# Fitting a nanobody to a helix and loop on a VRR-NUC domain protein

How do you cover a greasy patch when charged side chains sit right beside it? That is the problem at this site on a VRR-NUC domain-containing protein from Planctomycetota. A helix and a nearby loop mix nonpolar residues with an arginine and an aspartate, and a binder that displaces their water must offer something in return.

The target sequence: MPHPTTPAGLTPARRRLLALLQHTNFGRVEHLVVRGGEPVLDPMPRVVVEYKFASENGPRPETGNADAALKRQQLDLLALLDRVGDGVIPVLSCKHGLPFQAEVAG

The starting binder, a 118-residue nanobody: EVQLVESGGGLVQAGGSLRLSCAASGFTVMFYSMGWYRQAPGKQRVVVASINYLDDTKYPDSVKGRFTISRDNAKNTVYLQMNSLKPEDTAVYYCAKKRGRNEPPDHWGQGTQVTVSS

Predicted structure:
């Protein structure tokens, strides 16, 4: 199914997950439930923010921007959600507001 | 530190309208469920509107069609538009943050008084 290359074309839940990682900037989301390929943020999973010493901290300025082109890391995360389908991602980490690594069941 | 500050309450005649605002700080409203609650003197605090992280809204029958919850994520603010007000709507109105739709509120504002005269 053809989709836009921006968050505006994603499901609301997927848009919210990408915004959450941008807001976190550096850190991780723990025990992310996936249902039908969609992230479940109700209740809100545990979010751990990495505080960086002698550095700027806080949310990315692009948090929630529905018009910014999706990055490769974001597209890879969406593909992972589709592959998981129904399950839990124990850890989903981010750097610079972008998906970095995920733990998945083998 | 999570803070919720309500405003917009006051005295209004029956049939009138008010819009309440809830300015949030210490968290980002777009990721959470939010609610408006009210407490009349001698009564328990009850929900009158809720909105989840996907913007789905729910209302009890007593206010459905008259009250509308909304949020402005850019301003980190939640609103309650109250129309066709009745004297029985007189109460202190509270904004609340919830971790999820089926979770009890974990933070409350200080409340704003709404008084509807007949």
């Amino acid at each position: 199914m053809p989709h836009p290359t921006t968050p505006a074309g994603l499901t609301p839940a997927r848009r919210r997950l990408l915004a959450l990682l941008q807001h976190t900037n550096f850190g991780r989301v723990e025990h992310l439930v996936v249902r039908g390929g969609e992230p479940v943020l109700d209740p809100m999973p545990r979010v751990v923010v990495e505080y960086k010493f002698a550095s700027e901290n806080g949310p990315r300025p692009e948090t929630g921007n529905a018009d910014a082109a999706l990055k490769r890391q974001q597209l890879d995360l969406l593909a992972l959600l589709d592959r998981v389908g129904d399950g839990v991602i124990p850890v989903l980490s981010c750097k610079h507001g972008l998906p970095f690594q995920a733990e998945v069941a083998g | 530190e999570v803070q919720l500050v309500e405003s917009g309450g006051g005295l209004v005649q029956a049939g009138g309208s008010l819009r309440l605002s809830c300015a949030a700080s210490g968290f980002t409203v777009m990721f959470y469920s939010m609610g408006w609650y009210r407490q009349a003197p001698g009564k328990q605090r009850v929900v009158v509107a809720s909105i989840n992280y996907l913007d789905d809204t729910k209302y009890p029958d007593s206010v459905k069609g008259r009250f509308t919850i909304s949020r402005d994520n850019a301003k980190n603010t939640v609103y309650l538009q109250m129309n066709s007000l009745k004297p029985e709507d007189t109460a202190v109105y509270y904004c609340a943050k919830k971790r999820g739709r089926n979770e009890p509120p974990d933070h409350w504002g200080q409340g704003t008084q709404v008084t509807v005269s007949s």

All structures and binding effects here are computed, not measured. Residues are numbered sequentially along each chain, without an antibody numbering scheme. Each round makes one edit to the parent sequence, meaning the best design so far.

## CDR1 and the target helix

Round 1 tests T28S, and the predicted verdict is beneficial. In CDR1, the binder's first recognition loop, T28 rests against target H23 and hydrogen-bonds to it. Serine, a methyl group smaller, keeps the contact but loses the bond, while binder R99 gains packing against target M44. The benefit may come from a small resettling of the interface. T28S is carried forward.

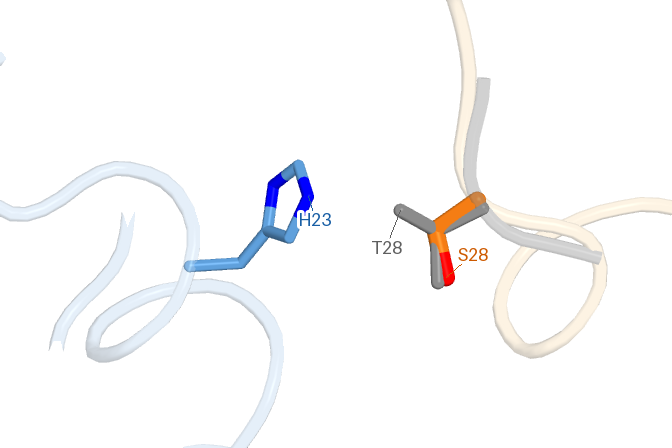
T28S beside target H23, with the old side chain in gray, the new one in orange and the target in blue. In every panel, a dashed line is a polar contact in that particular model; only those that persist from model to model count as bonds in the text.

If F31H is made, as in round 2, binding is expected to be severely compromised. Binder F31 lies against target R16, A19, L20 and H23 on the helix and reaches M44 on the loop. With histidine, no reliable bound arrangement emerges. A smaller, more polar ring probably suits this largely nonpolar surface poorly, and F31 stays.

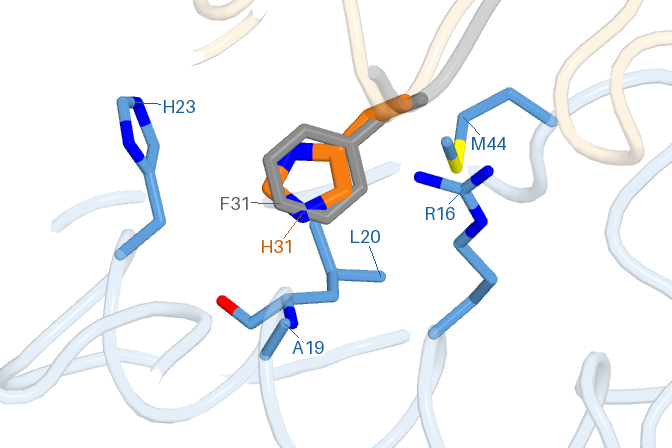
F31H among target R16, A19, L20, H23 and M44.

When round 3 introduces S33Y into the parent sequence, predicted binding is greatly weakened. Binder S33 only grazes target D42, and the tyrosine variant cannot be placed with confidence. Crowding is a plausible cause, since a light contact need not mean there is room for a ring. Serine is retained.

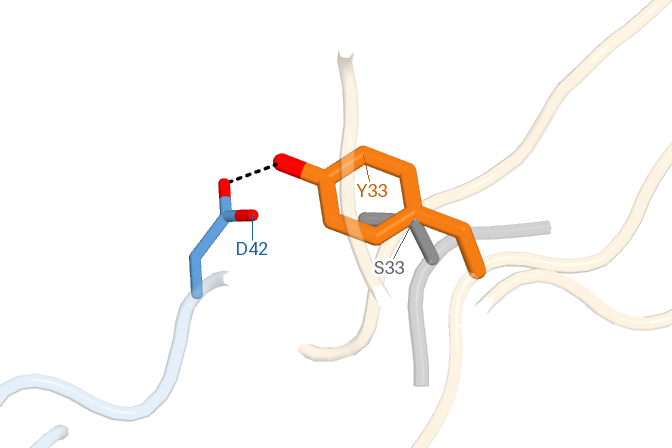
S33Y near target D42.

## CDR2 and CDR3 along the target loop

For modelled binding, round 4's Y53W is strongly detrimental. Binder Y53 in CDR2 bridges helix and loop, touching target R16, L41 and D42. Its backbone hydrogen-bonds to R16, and its hydroxyl to the backbone of L41. Tryptophan yields no trustworthy complex, perhaps because its larger ring system cannot fit the same space. The parent sequence keeps Y53.

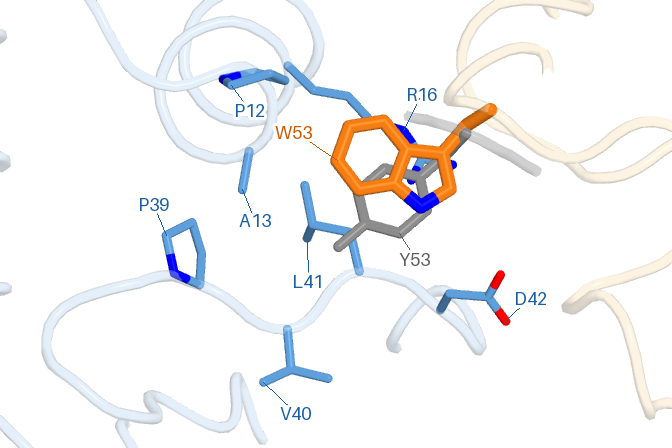
Y53W with nearby target residues, including A13, R16, L41 and D42.

Round 5 evaluates R99I, and the computed verdict is strongly detrimental. Binder R99 in CDR3 lies along target P43 and M44, and both its backbone and its side chain hydrogen-bond to the M44 backbone. Isoleucine preserves only the bond between backbones. Its short, branched side chain seems unable to follow arginine's path, and the edit is dropped.

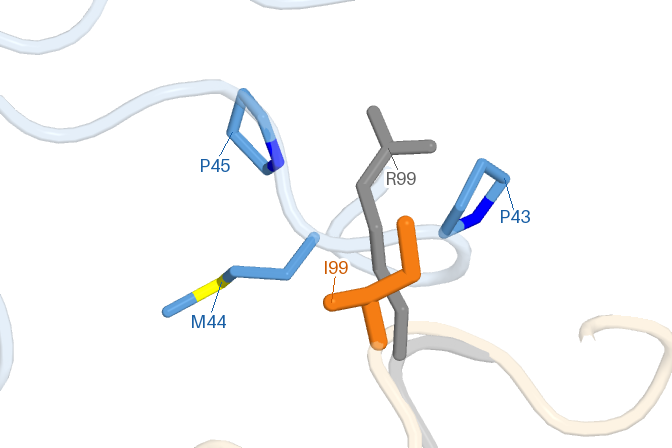
R99I beside target P43, M44 and P45.

With R101Y, in round 6, binding would probably be compromised, according to the prediction. Either residue hydrogen-bonds to target D42 through its own backbone, so the ring adds no new contact. Meanwhile binder R99 loses its packing against target M44, which suggests that tyrosine disturbs the lie of CDR3. The edit is not kept.

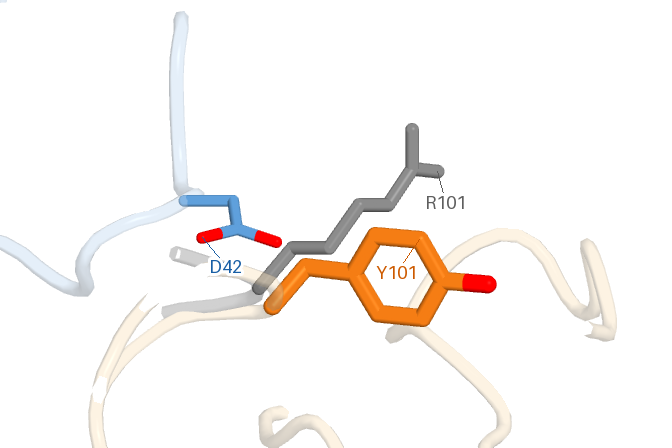
R101Y next to target D42.

When R99M enters the parent sequence in round 7, predicted binding is essentially unchanged. Methionine keeps the backbone bond and the packing with target M44, but gives up arginine's side-chain hydrogen bond and its contact with target P43. Compare this with isoleucine: a long, unbranched chain appears to matter more here than a positive charge. With nothing gained, R99 stays.

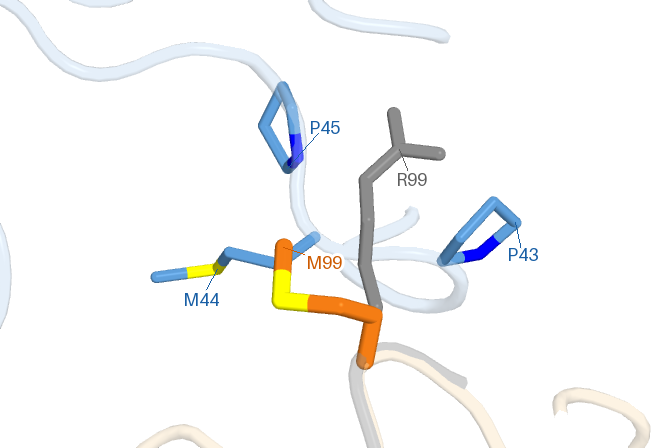
R99M beside target P43, M44 and P45.

For predicted binding, R101I in round 8 is beneficial. The backbone bond to target D42 survives, and isoleucine now also presses against that residue. Removing an arginine near an aspartate may look costly, but this pair forms no salt bridge in the model. A compact side chain apparently finds a fit that neither arginine nor tyrosine does. R101I joins T28S in the parent sequence.

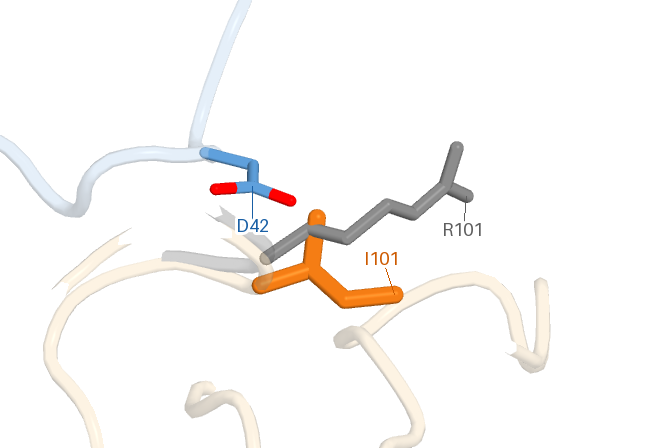
R101I next to target D42.

## CDR1 around target R16

Round 9 assesses M30Q, and the predicted verdict is inconsequential. Binder M30 hydrogen-bonds to target R16 through its backbone, and glutamine does the same. A main-chain interaction can survive a change of side chain, which probably explains the tolerance. M30 remains.

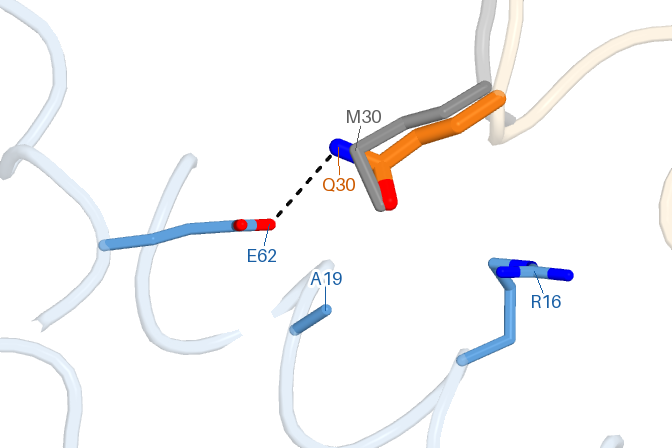
M30Q with target R16, A19 and E62.

If F31Y is made, as in round 10, binding is expected to suffer badly. In this parent sequence, binder F31 contacts target R16, A19, L20 and H23. Adding just a hydroxyl leaves the nanobody without a dependable placement. The extra oxygen may clash, or be buried without a hydrogen-bond partner. The edit is discarded.

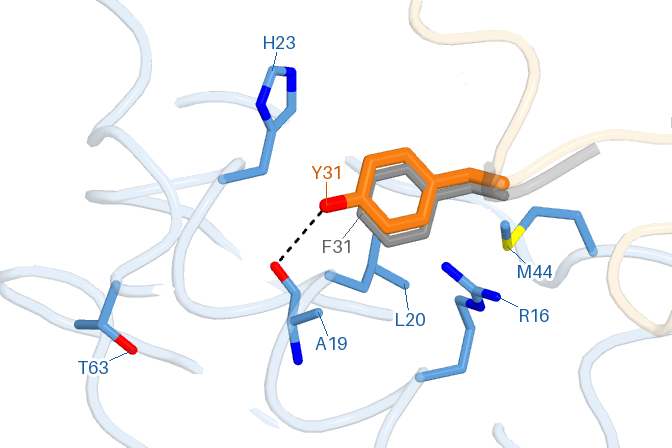
F31Y among target R16, A19, L20, H23, M44 and T63.

When round 11 introduces M30V, modelled binding is left much as it was. Valine preserves the backbone bond to target R16 and adds some packing against it, to no clear benefit. Three quite different side chains thus perform alike here, and the parent sequence keeps methionine.

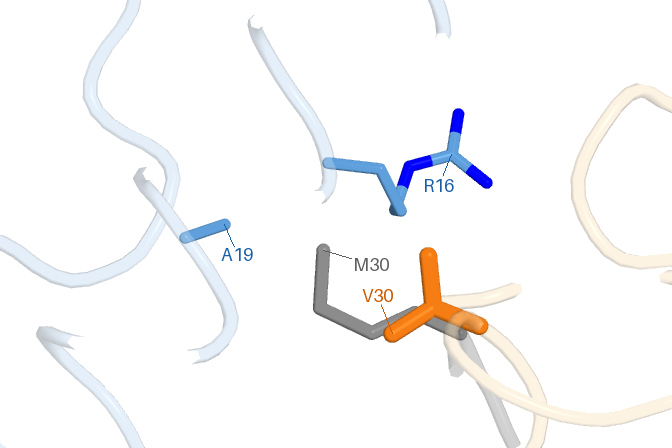
M30V beside target R16 and A19.

For computed binding, round 12's F31N is highly detrimental. A small polar amide replaces the ring that covers the target helix from R16 to H23, and no convincing complex results. Taken with histidine and tyrosine, this suggests that the site needs both the shape and the nonpolar character of phenylalanine, which stays.

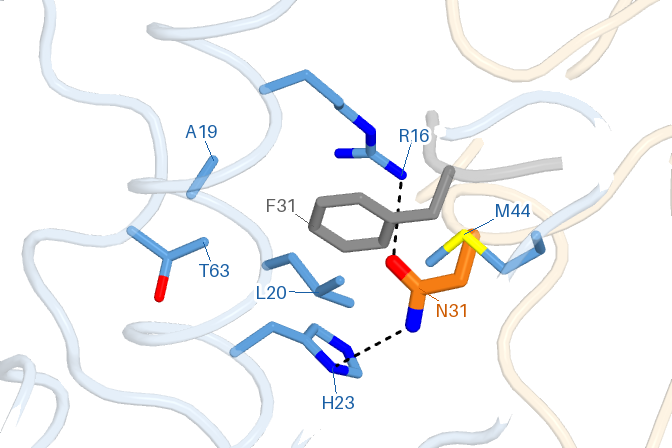
F31N among target R16, A19, L20, H23, M44 and T63.

## CDR2 between target D42 and the start of the helix

Round 13 tests N52R, and the predicted verdict is strongly detrimental. Binder N52 hydrogen-bonds to target D42, whereas arginine hardly reaches into contact with it. Opposite charges help most when geometry lets them pair, and arginine is probably too long to do so here. N52 is retained.

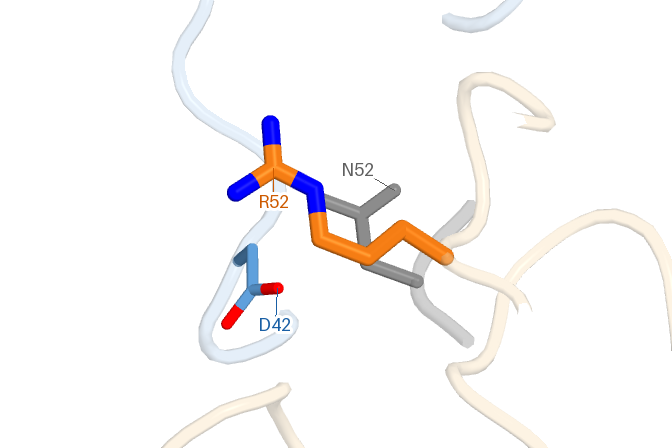
N52R near target D42.

With L54A, in round 14, binding is expected to improve. Binder L54 leans on target P12 and A13, while alanine merely brushes P12. Binder Y53 gains contact with target A13 but loses its hydrogen bond to the target L41 backbone, and binder E103 now meets target P43. Trimming leucine may let other residues settle more favorably. L54A is carried forward.

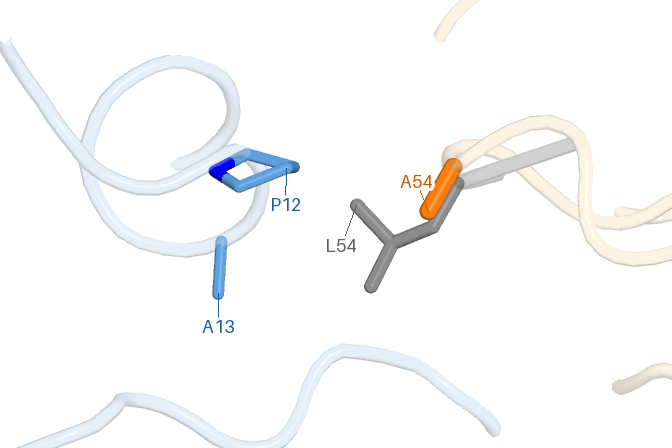
L54A beside target P12 and A13.

When N52Y is introduced in round 15, predicted binding is greatly weakened. The short amide that bonds to target D42 gives way to a bulky ring, and the binder's position becomes uncertain. As with arginine, excess size is a likely cause, and the edit is dropped.

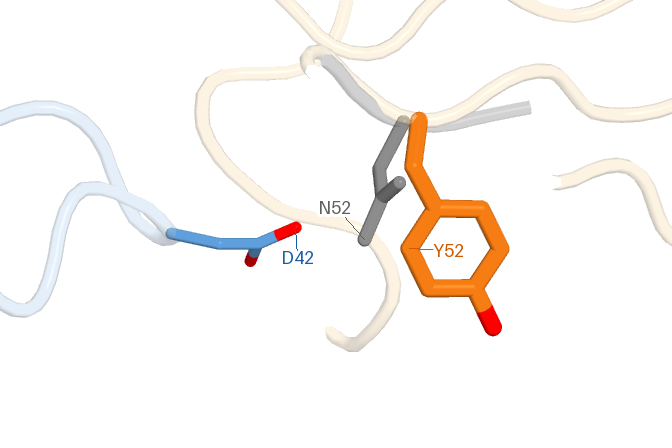
N52Y near target D42.

For modelled binding, N52D in round 16 is severely detrimental. Aspartate is about the size of asparagine, but it replaces the hydrogen bond to target D42 with a close approach of negative charges. Elsewhere, binder R99 gains packing with target M44 and binder M30 loses it with target R16. Repulsion and the missing donor probably dominate, so size alone seems insufficient. N52 stays.

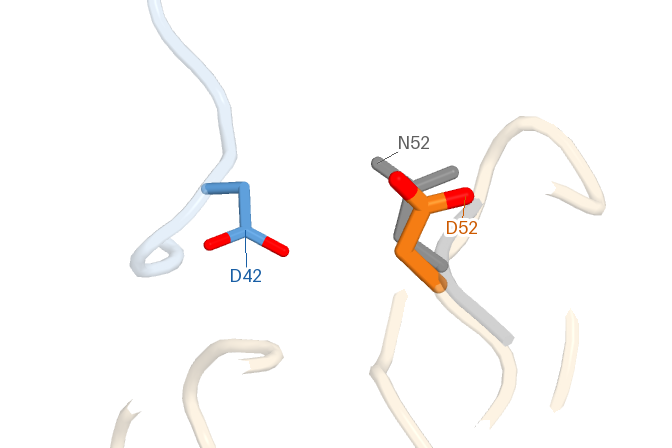
N52D near target D42.

## The interface as a whole

The best design is T28S+L54A+R101I, predicted to bind far better than the starting nanobody, with moderate confidence in its modelled interface.

Its sequence: EVQLVESGGGLVQAGGSLRLSCAASGFSVMFYSMGWYRQAPGKQRVVVASINYADDTKYPDSVKGRFTISRDNAKNTVYLQMNSLKPEDTAVYYCAKKRGINEPPDHWGQGTQVTVSS

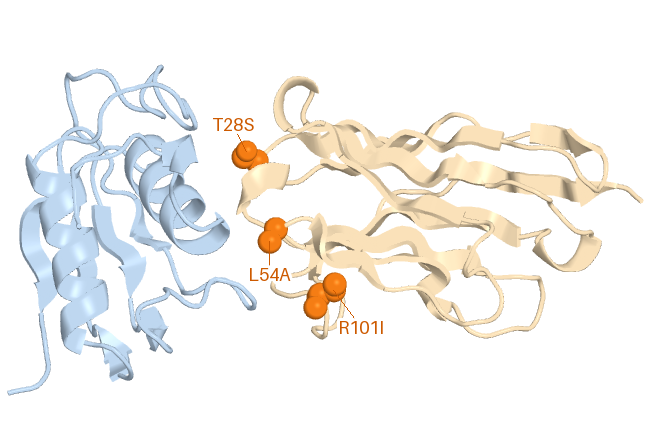
The final complex, with the target in pale blue, the binder in pale orange and the side chains of T28S+L54A+R101I as orange spheres.

The predictions favor an interface built on binder F31, N52 and Y53. Position 31 wants a plain phenyl ring against the target helix and M44. Position 52 wants a short, neutral hydrogen-bond donor for target D42. Position 53 prefers tyrosine to tryptophan for spanning helix and loop, although its bond to target L41 appears dispensable.

Around this core, the predictions favor a long, unbranched side chain at binder position 99, with its backbone bonded to target M44, and isoleucine at binder position 101 against target D42. Smaller residues suit binder positions 28 and 54, even at the cost of direct contacts. Binder position 30 tolerates the substitutions tried, each preserving its backbone bond to target R16.

On the binder, the changes predicted to be worth avoiding are polar groups at 31, large replacements at 33, 52 and 53, early branching at 99, tyrosine at 101, and a negative charge facing target D42.